# Tuning an antibody Fv against a YtxH domain-containing protein

The starting design was an antibody Fv lying across the helices of a YtxH domain-containing protein from Alistipes.

Target sequence: MNKEKINAGIDRMAKEAKETMNLLSDKIDRATRCGNEKAARIKRSAKAGLRRTTDAVQETVDRTAERIRDKLSE

Starting design: VH: QVQLVQSGAEVKKPGASVKVSCKAFGYIFTFYDIHWVRQAPGQGLEWVGWIFPFFGDTRYAQKFQGRVTMTRDTSISTAYMELSRLRSDDTAVYYCARTGGWAFNALASWGQGTMVTVSS VL: DIQMTQSPSSVSASVGDRVTIACQASQYIGLGLNWYQQRPGKAPQLLIYAALLLQSGVPSRFSGSGSGTDFTLTINSLQPEDFATYYCQQTFDEPYTFGGGTKLEIK

The predicted pose of the binder on its target:
């Protein structure tokens, strides 16, 4: 597989990960628009989990992409 | 269409080893983790480990550490799981499964399973 | 290791019923929970990932909810093909442990 196809593959994987996080964020935002106290507690818990998950996913994507691109430069 | 096709059923004696193959179709093999999951007859699912085919790096559940080896051959898009020093409680169906992407390790596509029977 | 406790271990229900299956993690797992369906003699199939997201091709009568430690799979308007065993799995921290399963049987 040549470098151009590998880089396109990396971009596709990173885009898919970002889209997944956006879907999750949208799902949580829709659920929490109800405005009752139970929904507010669920929202706070889900938002905290979403923030940590978003950071972890972004770090994983960046590290994996960097590892693959570094191998290609050898 | 993502497809994982596994090798056929195996019958082994205690103390032997078994190597199960998982051939991948319909996607870029090296970009997705392959997980191995087993299921003893009438029992639930048990996670064995994963391999990332691009680099060949692996992680195994502690109970299998030292007995399991996961490998791949990228030229034929095939992952392997080898389990050594088999005992009767290793009798199970062994599945390979691919993740859906780099976010969340959800097992989006599964092989058909390989029955491994360990009996004297 | 993170232990996943499913309840009930089995449930009997009729076509058209609403069924709820619970999964509890022994520690915080955020949204790192997946749900699988396994029909007899078949490989598992992914239903829900990231606790909340419906996998492509899965009917909308399936939904997931929860975060942190307590999670729920809901099946609205049960169909004959939904009689299967359901497993949760956490993927927050290795080893990626499964719940013990919930067998859904026809009444």
């Amino acid at each position: 597989m040549n470098k151009e196809k590998i880089n396109a593959g990396i971009d596709r994987m990173a885009k898919e990960a970002k889209e997944t996080m956006n879907l999750l964020s949208d799902k949580i935002d829709r659920a929490t628009r109800c405005g009752n106290e139970k929904a507010a507690r669920i929202k706070r818990s889900a938002k905290a989990g979403l923030r940590r998950t978003t950071d972890a996913v972004q770090e994983t994507v960046d590290r994996t992409a960097e590892r693959i691109r570094d191998k290609l430069s050898e | 269409q993502v497809q994982l096709v596994q090798s056929g059923a195996e019958v082994k004696k205690p103390g032997a080893s078994v190597k199960v193959s998982c051939k991948a179709f319909g996607y870029i093999f090296t970009f997705y983790d392959i997980h191995w999951v087993r299921q003893a007859p009438g029992q639930g699912l048990e996670w064995v480990g994963w391999i990332f085919p691009f680099f060949g790096d692996t992680r195994y559940a502690q109970k299998f550490q030292g007995r399991v080896t996961m490998t791949r051959d990228t030229s034929i898009s095939t992952a392997y799981m080898e389990l050594s020093r088999l005992r009767s409680d290793d009798t199970a169906v062994y599945y390979c499964a691919r993740t859906g992407g780099w976010a969340f390790n959800a097992l989006a596509s599964w092989g058909q399973g390989t029955m491994v029977t360990v009996s004297s | 290791d993170i232990q996943m406790t499913q309840s009930p271990s089995s449930v009997s229900a009729s076509v058209g019923d609403r069924v709820t299956i619970a999964c509890q993690a022994s520690q915080y797992i955020g949204l790192g929970l997946n749900w699988y369906q396994q029909r007899p003699g078949k490989a598992p199939q992914l239903l829900i990932y990231a606790a909340l997201l419906l996998q492509s091709g899965v009917p909308s009568r399936f939904s997931g909810s929860g975060s942190g430690t307590d999670f729920t799979l809901t099946i609205n308007s049960l169909q004959p093909e939904d009689f299967a065993t359901y497993y949760c799995q956490q993927t927050f921290d290795e080893p990626y442990t499964f719940g013990g399963g919930t067998k859904l049987e026809i009444k």

All structures and outcomes here were predicted computationally rather than measured, and real binding may differ. Numbering runs sequentially along each chain; H: and L: mark heavy and light chain residues, and unprefixed residues are the target's.

At the centre, CDR-H3 placed H:Trp102 and H:Phe104 against largely hydrophobic helix faces. CDR-H1 covered the target's N-terminal stretch, CDR-H2 sat around Ile68, and the light chain reached Leu24 and Arg52. Each mutant was compared with the reference, meaning the best design so far.

## Mutant 1: H:glycine 100 to arginine, H:tryptophan 102 to tyrosine

In CDR-H3, H:Gly100 grazed Glu16, while H:Trp102 lay against Ile10, Met13, Val61, Thr64 and Ile68. Predicted affinity fell. No reliable pose emerged, though tyrosine may have covered that hydrophobic patch less fully.

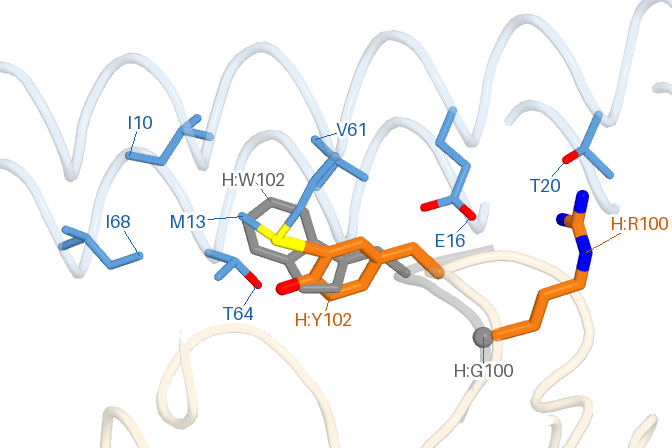
H:tryptophan 102 to tyrosine and H:glycine 100 to arginine near Met13 and Glu16, with old side chains gray, new ones orange and target residues blue. Dashes in these pictures mark polar contacts in a single prediction; a bond that most other predictions lack is treated as absent in the text.

## Mutant 2: H:phenylalanine 52 to leucine, H:glycine 100 to proline

H:Phe52 in CDR-H2 rested on Thr64, and H:Gly100 just reached Glu16. This mutant was predicted to bind far worse. Its placement was uncertain; proline may have distorted the loop, or the lost ring may have mattered.

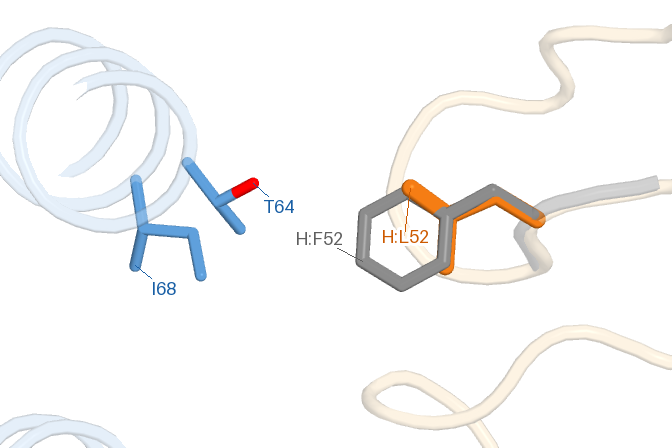
H:phenylalanine 52 to leucine, beside Thr64 and Ile68.

## Mutant 3: L:leucine 31 to tyrosine, L:glycine 32 to phenylalanine

In CDR-L1, L:Leu31 touched Leu24 and Leu50, while L:Gly32 had no consistent contact. Predicted affinity rose sharply, and this became the reference.

L:Tyr31 kept the leucine's partners, added Ile28, Gly49 and Thr53, and hydrogen-bonded to the Ala46 backbone. L:Phe32 met Thr53, Ala56 and Val57. Small target side chains here probably left room for rings to lie against the helix.

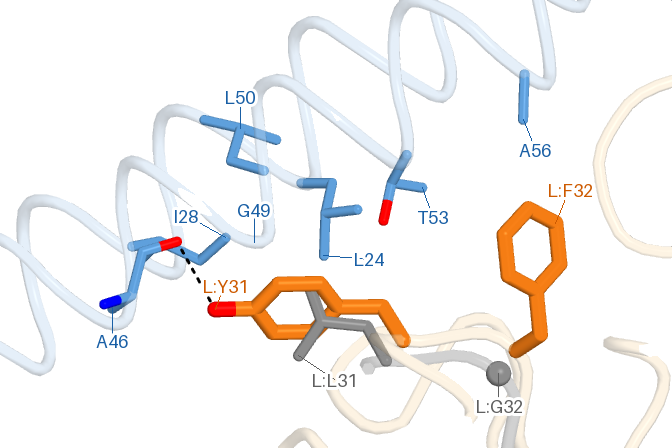
L:leucine 31 to tyrosine and L:glycine 32 to phenylalanine, with Leu24, Ala46 and Thr53.

## Mutant 4: H:phenylalanine 52 to aspartate, H:glycine 101 to threonine

H:Phe52 contacted Thr64, and H:Gly101 in CDR-H3 brushed Met13. Predicted binding was greatly reduced. There was no dependable pose to explain it, but a partly buried charge or a crowded loop was plausible.

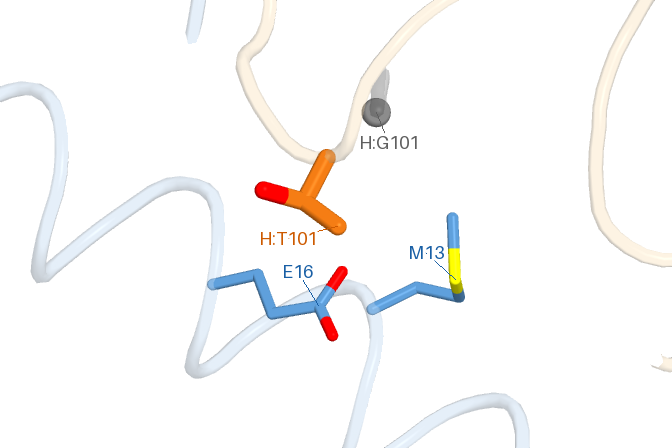
H:glycine 101 to threonine, overlaid on the reference pose near Met13 and Glu16.

## Mutant 5: H:phenylalanine 31 to glutamine, H:tryptophan 102 to isoleucine

H:Phe31 in CDR-H1 covered Met1, Ile6, Gly9, Ile10 and Met13; H:Trp102 spanned Met13, Val61, Thr64, Ala65 and Ile68. Predicted affinity was much lower. The complex could not be modelled confidently, perhaps because removing both rings cost too much nonpolar surface.

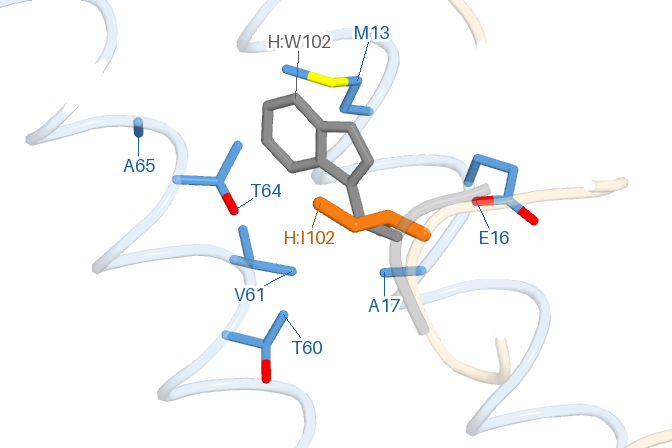
H:tryptophan 102 to isoleucine, among Met13, Val61 and Thr64.

## Mutant 6: H:phenylalanine 31 to leucine, L:tyrosine 31 to leucine

H:Phe31 lay along the N-terminal stretch, while L:Tyr31 reached from Leu24 to Thr53. Predicted binding was essentially unchanged, so the reference stayed.

H:Leu31 touched only Gly9 and L:Leu31 only Leu24. New contacts may have compensated: H:Ile28 with Lys5, H:Trp102 with Ile10, and H:Phe104 with Leu24. Neither replaced ring appeared indispensable.

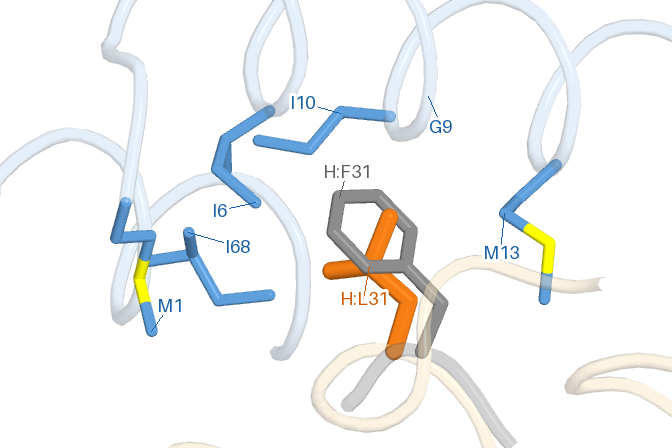
H:phenylalanine 31 to leucine, near Ile6, Gly9 and Met13.

## Mutant 7: H:phenylalanine 31 to methionine, L:tyrosine 31 to aspartate

The same rings were changed, H:Phe31 by Gly9 and L:Tyr31 by Leu24, Ile28 and Leu50. Predicted affinity fell steeply, with no trustworthy pose. Aspartate was the likelier culprit, since stripping water from a charge among nonpolar residues is costly.

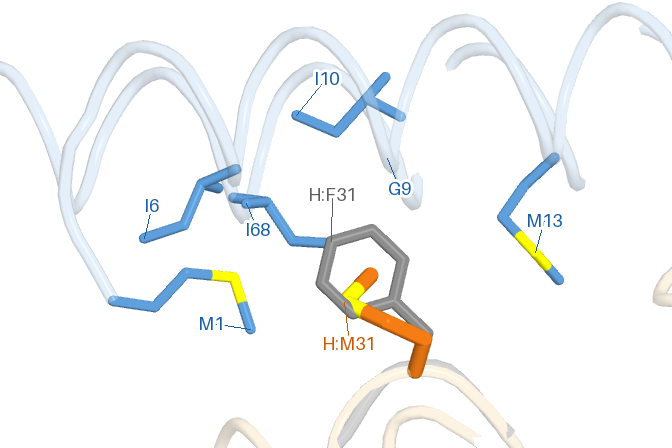
H:phenylalanine 31 to methionine, overlaid on the reference pose by Ile6, Gly9 and Met13.

## Mutant 8: H:tryptophan 102 to leucine, L:leucine 52 to tryptophan

H:Trp102 bridged Met13 and the Val61 to Ile68 stretch; L:Leu52 in CDR-L2 touched Leu24, Lys27 and Ile28. The mutant was predicted to bind much worse.

H:Leu102 retained only Met13 and Val61, whereas L:Trp52 kept the old contacts and added Ala31. Nearby, L:Ala50 lost Leu24. Extra bulk at the edge apparently could not offset a thinner centre.

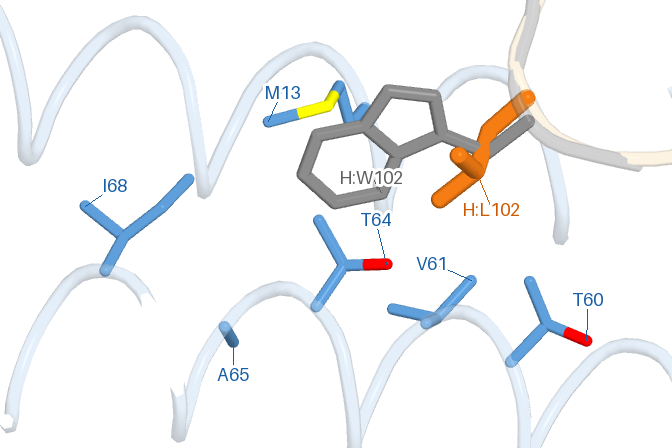
H:tryptophan 102 to leucine, with Met13, Val61 and Ile68.

## Mutant 9: H:threonine 30 to leucine, H:glycine 100 to arginine

H:Thr30 in CDR-H1 skimmed Met1, as H:Gly100 did Glu16. Predicted binding improved, and both changes entered the reference.

H:Leu30 settled against Met1, and H:Arg100 formed a salt bridge with Glu16. Either could have helped. The same arginine appeared in mutant 1, suggesting that H:Tyr102 had been the problem there.

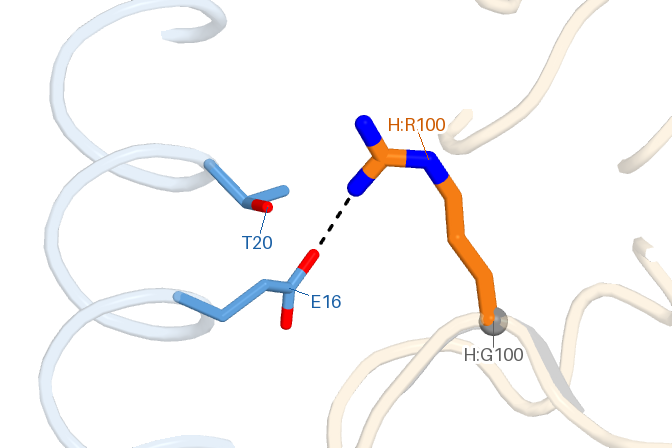
H:glycine 100 to arginine, beside Glu16 and Thr20.

## Mutant 10: H:phenylalanine 31 to tyrosine, L:tyrosine 31 to arginine

H:Phe31 now touched Ile6, Gly9, Met13 and Ile68; L:Tyr31 met Leu24, Ile28, Gly49 and the Ala46 backbone. Predicted affinity was far lower. The pose was unresolved, but both changes brought polarity to hydrophobic surfaces, a likely penalty.

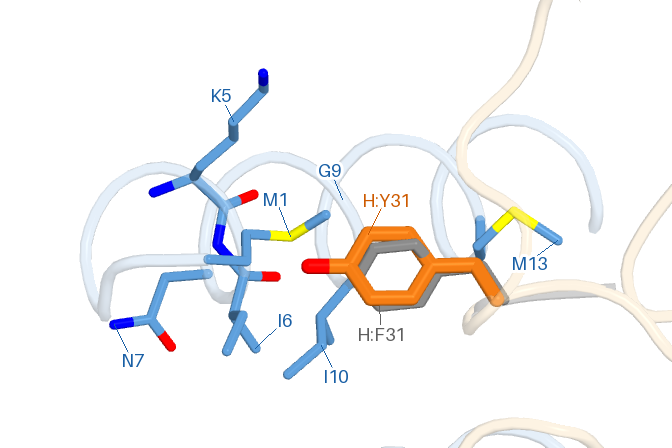
H:phenylalanine 31 to tyrosine, overlaid on the reference pose near Ile6, Gly9 and Ile10.

## Mutant 11: H:tyrosine 32 to glutamine, H:tryptophan 102 to methionine

H:Tyr32 in CDR-H1 shared Met13 with the central H:Trp102. A large fall in predicted affinity followed.

H:Gln32 made no lasting contact. H:Met102 touched Met13, Thr60, Val61 and Thr64, and its backbone hydrogen-bonded to Glu16, but it missed Ala65 and Ile68. Flexible chains probably made poor substitutes for the broad rings around Met13.

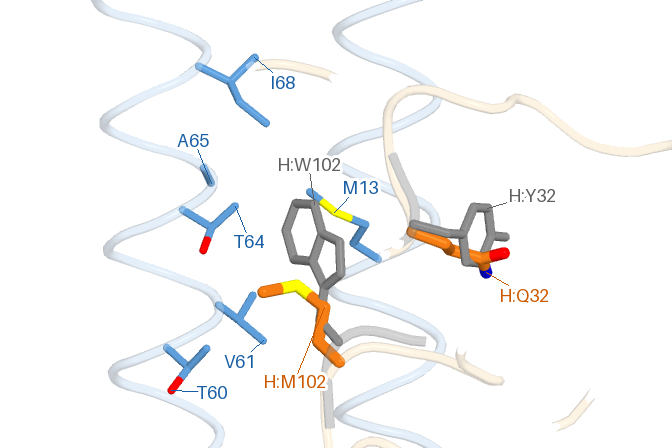
H:tryptophan 102 to methionine and H:tyrosine 32 to glutamine, with Met13, Val61 and Ile68.

## Mutant 12: H:alanine 103 to proline, L:tyrosine 31 to leucine

H:Ala103 in CDR-H3 sat on Val57, and L:Tyr31 on Leu24, Ile28 and Gly49. Predicted binding was severely reduced, and no convincing pose remained. Because mutant 6 had tolerated L:Leu31, suspicion fell on proline, which restricts the backbone.

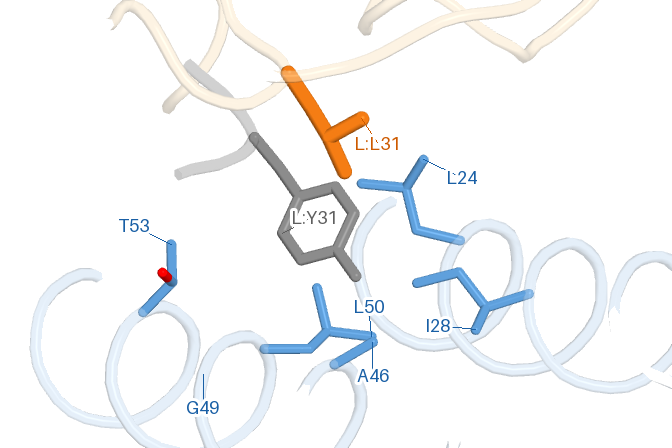
L:tyrosine 31 to leucine, near Leu24, Ile28 and Ala46.

## Mutant 13: H:arginine 100 to histidine, L:tyrosine 31 to tryptophan

H:Arg100 paired with Glu16, and L:Tyr31 hydrogen-bonded to Ala46. Predicted affinity was lower.

H:His100, shorter and mostly neutral, only grazed Glu16 and Thr20. L:Trp31 covered Leu24, Ile28, Ala46, Gly49 and Leu50 without the hydrogen bond. Losing those polar interactions probably outweighed the added packing.

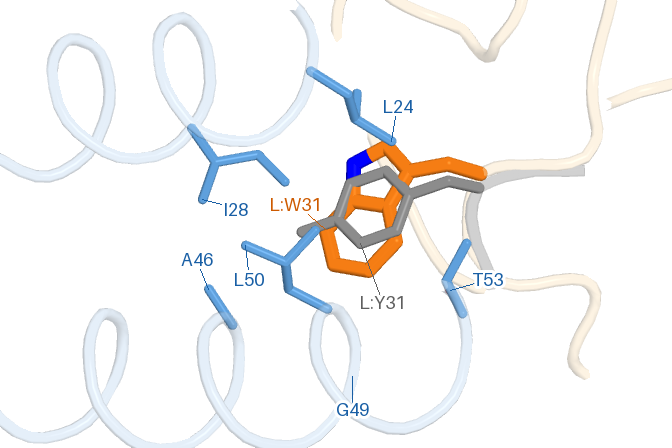
L:tyrosine 31 to tryptophan, among Leu24, Ala46 and Leu50.

## Mutant 14: H:aspartate 57 to tryptophan, L:phenylalanine 32 to methionine

H:Asp57 in CDR-H2 formed a salt bridge with Arg67, and L:Phe32 leaned on Thr53. This pair was predicted to bind far worse. H:Trp57 lay against Arg67 but could not balance its charge, and L:Met32 scarcely reached Thr53. Both losses may have contributed.

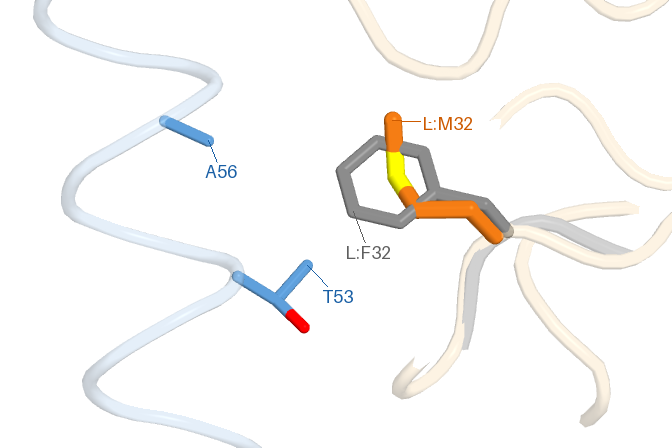
L:phenylalanine 32 to methionine, beside Thr53 and Ala56.

## Mutant 15: H:phenylalanine 31 to tryptophan, L:tyrosine 31 to isoleucine

H:Phe31 sat by Gly9 and Ile68, and L:Tyr31 by Leu24 and Gly49. Predicted affinity fell a long way.

The pose shifted: H:Trp31 reached Thr60, L:Ile31 moved toward Ile42 and Ser45, and H:Asp57 approached the similarly charged Glu59. The altered shapes seemed to disturb the wider interface.

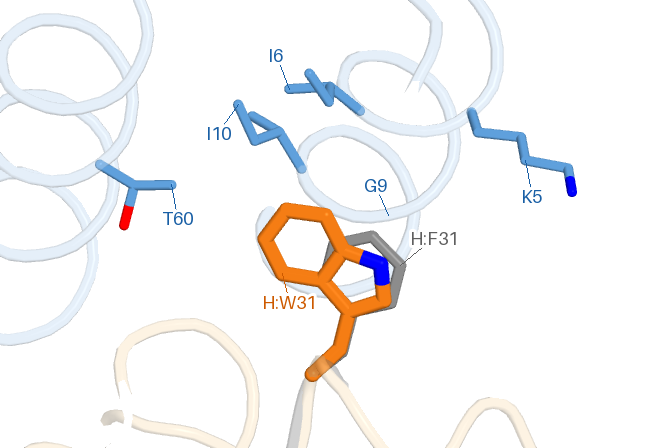
H:phenylalanine 31 to tryptophan near Ile6, Ile10 and Thr60, with the old binder overlaid on the new pose.

## Mutant 16: H:phenylalanine 31 to leucine, L:leucine 52 to methionine

H:Phe31 touched Ile6, Gly9, Met13 and Ile68, while L:Leu52 now met only Leu24 and Lys27. Predicted affinity was higher, and both changes were kept.

H:Leu31 contacted just Gly9, while L:Met52 added Ile28. Elsewhere, H:Phe52 gained Ile68 and L:Leu53 gained Thr20. Methionine's reach, or easier seating around the smaller leucine, could explain the gain; neither was tested alone.

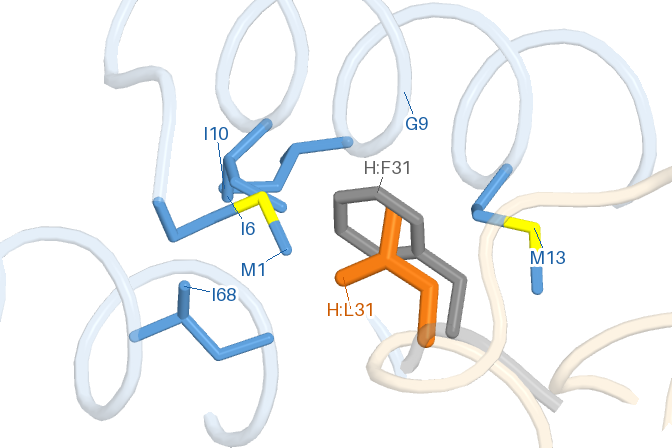
H:phenylalanine 31 to leucine, with Gly9, Met13 and Ile68.

## The resulting design

Mutant 16 was the best overall, with a confidently modelled interface and far higher predicted affinity than the start. It carried H:Leu30, H:Leu31, H:Arg100, L:Tyr31, L:Phe32 and L:Met52.

Final sequence: VH: QVQLVQSGAEVKKPGASVKVSCKAFGYIFLLYDIHWVRQAPGQGLEWVGWIFPFFGDTRYAQKFQGRVTMTRDTSISTAYMELSRLRSDDTAVYYCARTRGWAFNALASWGQGTMVTVSS VL: DIQMTQSPSSVSASVGDRVTIACQASQYIGYFLNWYQQRPGKAPQLLIYAAMLLQSGVPSRFSGSGSGTDFTLTINSLQPEDFATYYCQQTFDEPYTFGGGTKLEIK

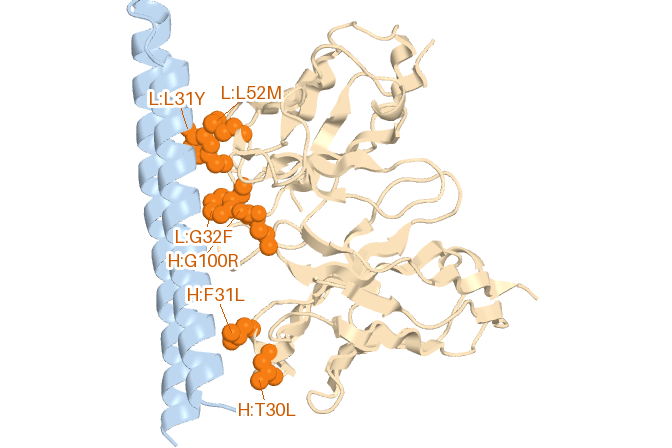
The final complex, with the target pale blue, the binder pale orange and side chains differing from the start as orange spheres.

## What this target wants from a binder

The predictions favored broad hydrophobic coverage with matched charges, although paired changes left individual contributions uncertain. The centre rested on H:Trp102, bridging Met13 and the Val61 to Ile68 stretch, supported by H:Tyr32, H:Phe104 and the CDR-H2 phenylalanines. Around it, the preferred designs set a long positive side chain, H:Arg100, against Glu16 and a negative one, H:Asp57, against Arg67.

On the light chain, the predictions favored the aromatic pair L:Tyr31 and L:Phe32 near Gly49 and Thr53, with flexible, nonpolar L:Met52 by Ile28. Medium-sized hydrophobic residues, H:Leu30 and H:Leu31, suited the target's N-terminal end.

They argued against replacing H:Trp102 or H:Phe52, putting proline into CDR-H3, giving up either salt bridge, or exchanging L:Tyr31 for a charged residue.